Biochemist: How does a small helical binder fit a surface where nonpolar side chains lie among arginines and exposed backbone? The target is a bacterial IPT/TIG domain-containing protein.

Target sequence: MFAKDRDLVVLEPGLMRDVGWAGQRVLDVTGTLSGTTLTISSGSFVDAGVDAGHVVVFNGTALEVVSVDTATTATVSIMRGSTASAPVGAGDASNRTVEVWTFTPQIGLVHRQVLAMLGIDPDGLGEIDEDAVTNPGALSRLEALGALHLIYAAAGAPGRGGARFDQRAGMYKERFSSERERVVAMIDLDGDGIADTARRANVFVLSRG

Starting minibinder: SIEEQKEALWDKQDELQRQKYRAWLQLEDLEPDSPEAKRLNAEVDRIMAMFQEARQMWLALPDQ

Structural biologist: It has to cover nonpolar surface while giving polar groups partners to replace water. Every structure and shift in binding here is computed, not measured.

Biochemist: Binder Trp58, on helix 2, grazes target Asn59. Is W58I enhancing, neutral or detrimental?

Structural biologist: Strongly enhancing, by prediction, so this becomes the working design. Ile58 only brushes target Asn59 and Thr61, but binder Gln13 gains a hydrogen bond to Thr61, and binder Asp14 a salt bridge to target Arg17. Removing the bulky ring may let helix 1 settle.

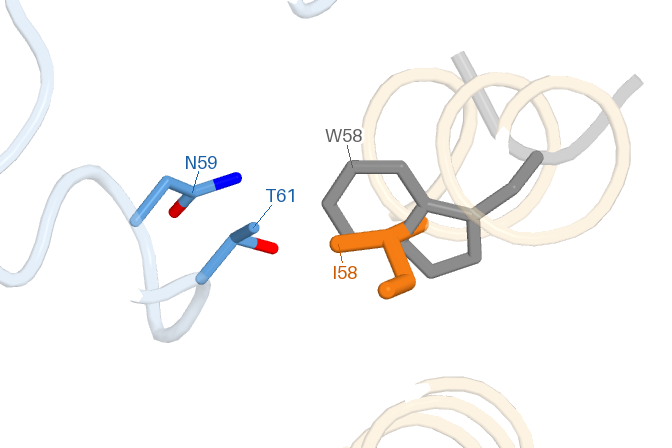
W58I beside target Asn59 and Thr61, with the old side chain gray, the new orange and target residues blue. These views use one predicted model apiece and draw its polar contacts as dashes; the text counts only contacts that most of the models share.

Biochemist: Binder Asp11 skims target Arg17, while binder Leu25 grazes target Arg141 and Glu28 forms a salt bridge with it. What do D11A, L25E and E28D do to affinity?

Structural biologist: They lower predicted affinity sharply. Glu25 pairs with Arg141, but Ala11 and Asp28 make no lasting contact. The relocated bridge apparently cannot offset the losses.

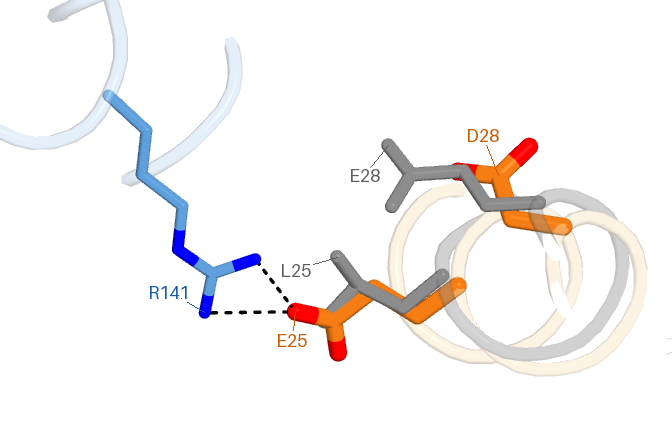
L25E and E28D beside target Arg141.

Biochemist: Is E28D alone, at that bridge to Arg141, bad news?

Structural biologist: Yes, modelled binding weakens. The bridge disappears, as does binder Trp24's contact with target Val10. Aspartate keeps the charge but is probably too short.

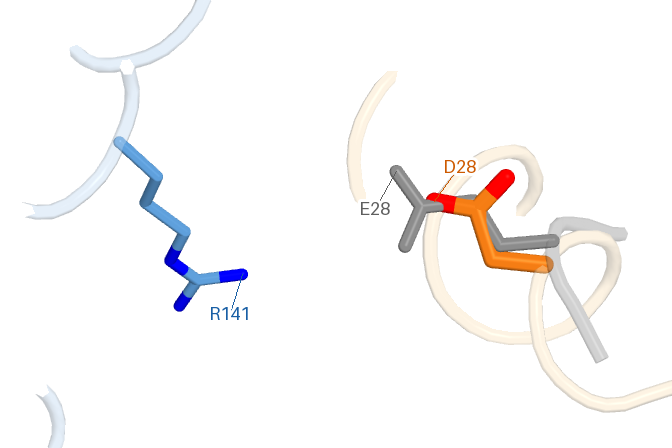
E28D beside target Arg141.

Biochemist: Binder Met48 rests against target Ile78. Does M48Y bind more tightly than the working design?

Structural biologist: No, predicted binding is weaker. Tyrosine still meets Ile78, so the contacts don't explain it; perhaps a rigid ring fits less easily.

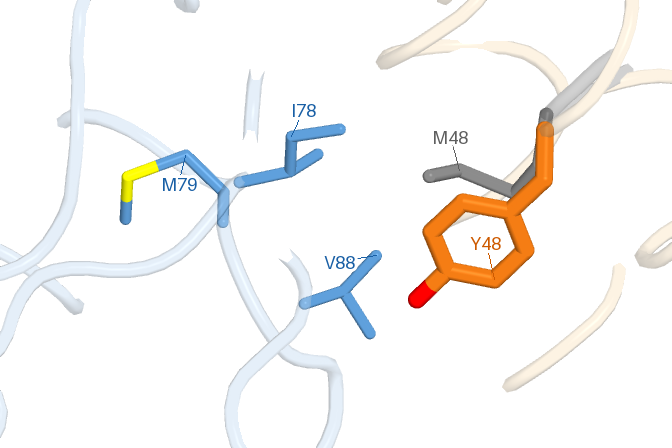
M48Y with target Ile78, Met79 and Val88.

Biochemist: Binder Tyr21 lies against target Val10 and Leu11 and hydrogen-bonds to Arg141. True or false: Y21E would cost binding.

Structural biologist: True, the predicted loss is large. Glu21 still touches both nonpolar residues but lacks the hydrogen bond. Holding a charge against them is probably costly.

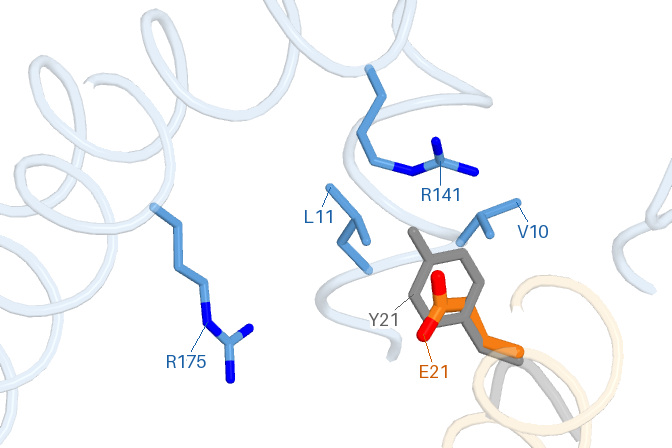
Y21E with target Val10, Leu11, Arg141 and Arg175.

Biochemist: Binder Leu25 and Glu28 face target Arg141, and binder Asp63 touches target Arg96. Would L25F, E28Q and D63N hurt the grip?

Structural biologist: Yes, they are expected to weaken it. Phe25 leans on Arg141 and Asn63 stays against Arg96, but Gln28 loses the salt bridge. That is a plausible cause, though not isolated here.

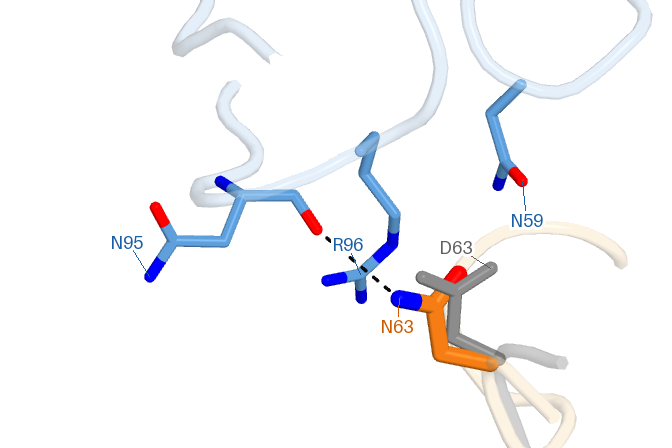
D63N with target Asn59, Asn95 and Arg96.

Biochemist: Binder Gln13 hydrogen-bonds to target Thr61. How would you classify Q13S?

Structural biologist: Severely detrimental in the prediction. Serine loses the bond, presumably for lack of reach, and binder Trp24, Phe51 and Leu59 also lose packing.

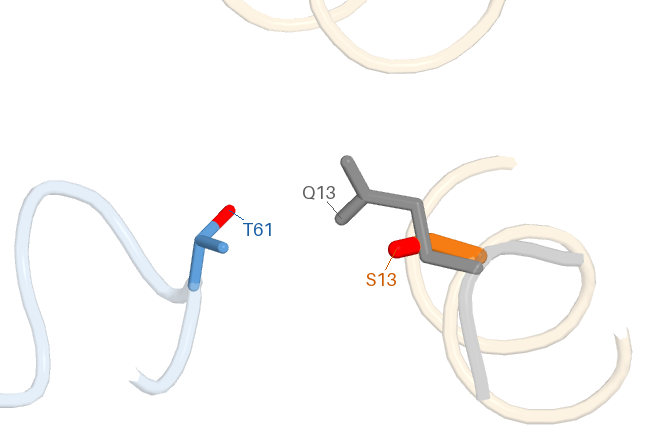
Q13S beside target Thr61.

Biochemist: Binder Arg55 hydrogen-bonds to target Thr61 and the backbone of Phe58 and Ala90. Tell me what R55F does to affinity.

Structural biologist: It raises predicted affinity greatly and joins the working design. Phe55 nestles among target Leu33, Phe58, Thr61, Ala90, Gly91 and Ala93. This largely nonpolar pocket seems to reward filling more than hydrogen bonding.

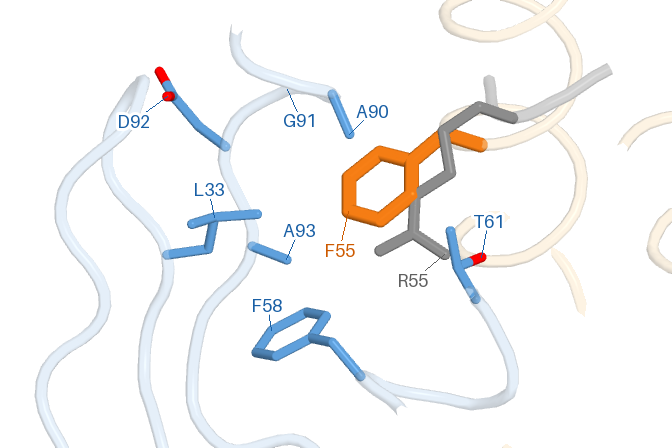
R55F among target Leu33, Phe58, Thr61, Ala90 and Ala93.

Biochemist: Binder Met48 now touches target Ile78 and Val88, binder Leu59 meets target Ala93 and Arg96, and binder Pro62 has no stable partner. Are M48N, L59N and P62S bad news?

Structural biologist: No, good news for predicted binding, and all are carried forward. Binder Asn59 hydrogen-bonds to the target's Asn59 and Arg96, Ser62 also bonds to target Asn59, and Asn48 retains Ile78. The polar network may explain the gain, but no single change can claim it.

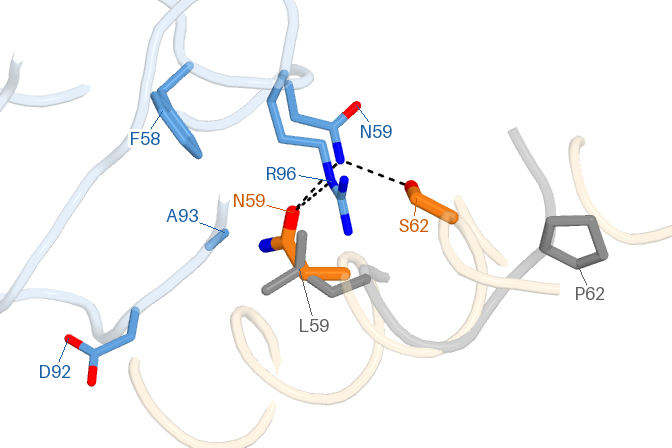
L59N and P62S with target Asn59, Ala93 and Arg96.

Biochemist: Binder Lys20 bonds to target Met79's backbone, binder Phe51 covers target Thr61 and Ile78, and Phe55 occupies its pocket. Do K20R, F51L and F55L tighten binding?

Structural biologist: No, computed binding is weaker. Arg20 keeps the backbone bond, but Leu51 holds only Ile78, and Leu55 only Thr61 and Ala90. The leucines probably leave space unfilled.

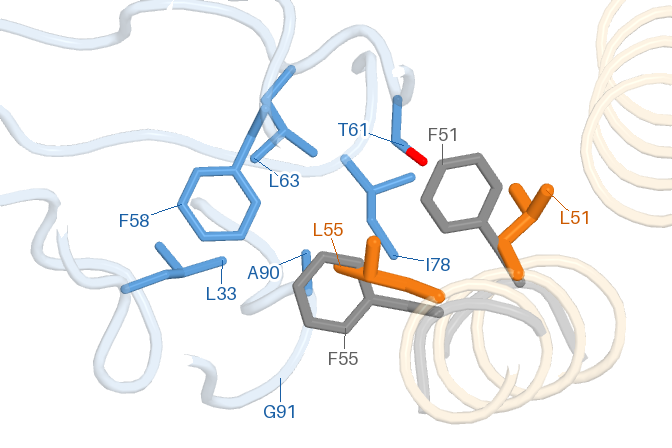
F51L and F55L with target Leu33, Phe58, Thr61, Ile78 and Ala90.

Biochemist: Binder Trp10 contacts target Arg17, Asn59 and Gly60, bonding to Asn59's backbone. Binder Gln26 has no regular contact, and Ile58 brushes target Asn59 and Thr61. True or false: W10F, Q26K and I58L would cost binding.

Structural biologist: False; predicted binding is about the same, and the working design stays. Phe10 keeps Arg17 and Gly60, Lys26 remains unengaged, and Leu58 brushes the same residues. The lost hydrogen bond seems dispensable.

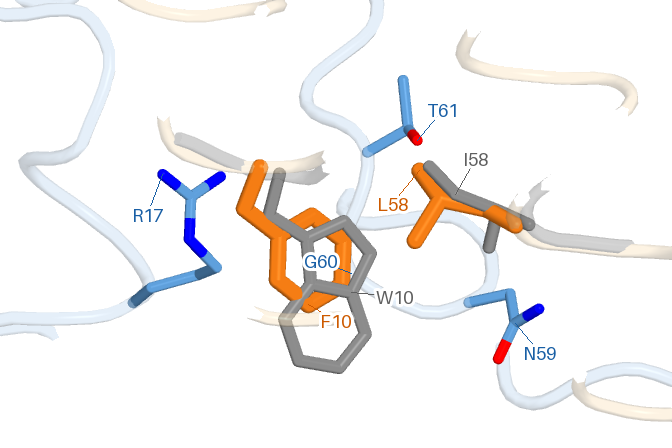
W10F and I58L with target Arg17, Asn59, Gly60 and Thr61.

Biochemist: Binder Asp14 touches target Pro13 and pairs with Arg17. Binder Tyr21 meets target Val10, Leu11 and Arg141, which binder Leu25 grazes. Would D14F, Y21V and L25Q hurt the grip?

Structural biologist: No, it is expected to hold steady. Phe14 spreads over target Pro13, Gly14 and Arg17, Val21 keeps only Val10, and Gln25 skims Arg141. New packing may offset the lost polar bonds.

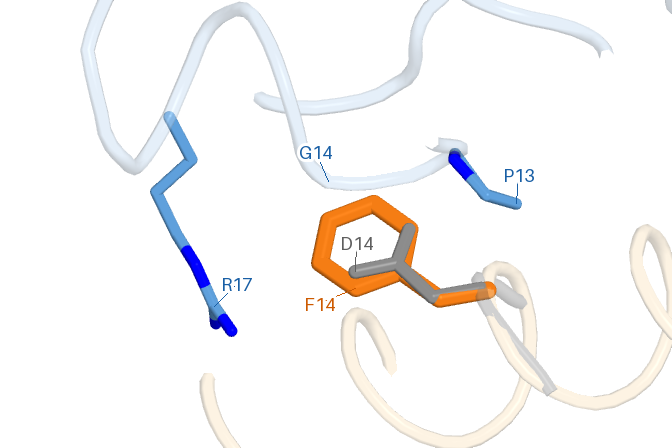
D14F with target Pro13, Gly14 and Arg17.

Biochemist: Back to binder Trp10, with its packing and its bond to target Asn59's backbone: how would you classify W10F alone?

Structural biologist: Neutral, by prediction. Phenylalanine cannot make that bond but still covers target Arg17, Asn59 and Gly60, which apparently suffices.

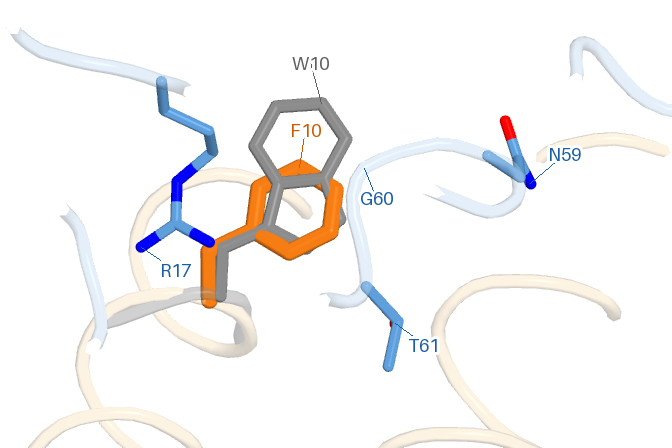
W10F with target Arg17, Asn59, Gly60 and Thr61.

Biochemist: Unlike Trp10, binder Lys12 and Ala23 make no lasting target contact. What do W10K, K12R and A23I do to affinity?

Structural biologist: They leave predicted affinity essentially unchanged. Lys10 touches target Gly60 and Arg17, bonding to the latter through backbone, while Arg12 and Ile23 stay unengaged. Binder Glu7 gains a salt bridge to Arg17, possibly compensating for the ring.

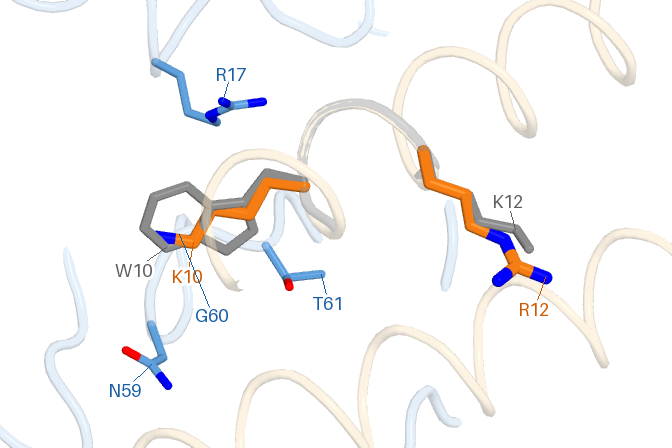
W10K and K12R with target Arg17, Asn59, Gly60 and Thr61.

Biochemist: Binder Gln52 bonds to target Gly89's backbone and touches Ala90; binder Trp10 and Ser62 both bond to target Asn59. Are W10Y, Q52R and S62E bad news?

Structural biologist: Neither good nor bad, as modelled. Tyr10 reproduces tryptophan's contacts. Arg52 rests on Gly89 and Ala90, and Glu62 on target Arg96, both without the earlier hydrogen bonds, which seem nonessential here.

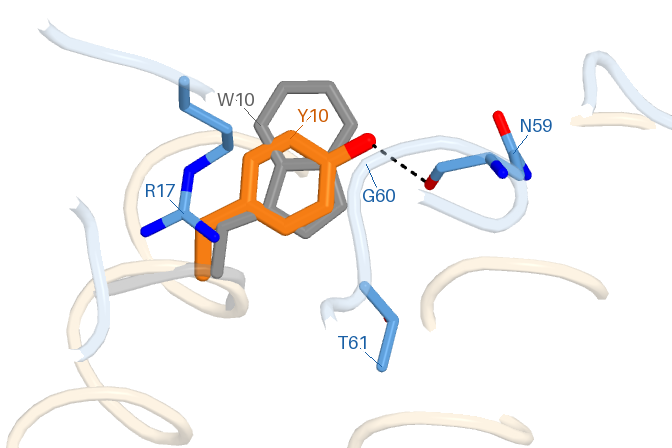
W10Y with target Arg17, Asn59, Gly60 and Thr61.

Biochemist: Binder Trp24 lies across target Val10, Met79, Arg80 and Gly81. Does W24F bind more tightly?

Structural biologist: No, predicted binding is essentially unchanged. Phe24 keeps only Arg80 and Gly81, so a smaller ring on that loop may be enough.

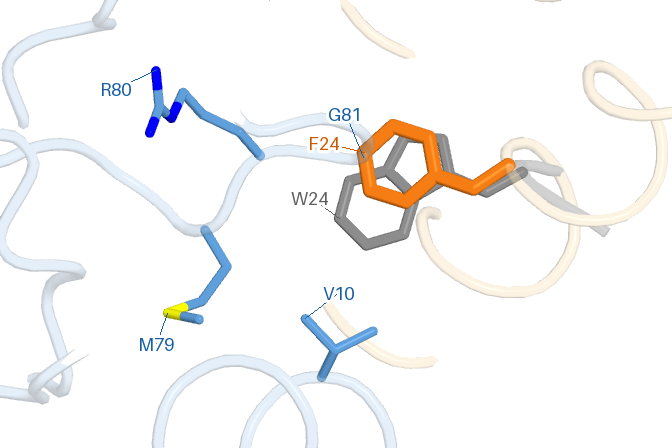
W24F with target Val10, Met79, Arg80 and Gly81.

Biochemist: Which design ranks highest overall?

Structural biologist: The one carrying M48N, R55F, W58I, L59N and P62S. It ranks far above the start, with a confidently predicted interface.

Its sequence: SIEEQKEALWDKQDELQRQKYRAWLQLEDLEPDSPEAKRLNAEVDRINAMFQEAFQMINALSDQ

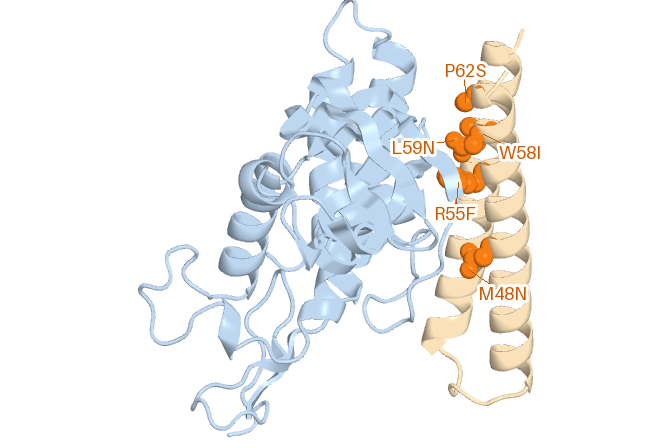
The final complex, target pale blue and binder pale orange, with side chains that differ from the start as orange spheres.

Biochemist: So what does this target want from a binder?

Structural biologist: On helix 2, the predictions favor phenylalanine at 55 for the nonpolar pocket and an aliphatic residue rather than tryptophan at 58. Asn48, Asn59 and Ser62 are favored as a group. On helix 1, they favor reach: Gln13 to target Thr61, and Glu28 to target Arg141. Binder position 10 tolerates several side chains, and 24 accepts either ring tried.

They argue against shortening Gln13 or Glu28, placing glutamate at 21 or tyrosine at 48, and probably trading both phenylalanines at 51 and 55 for leucine.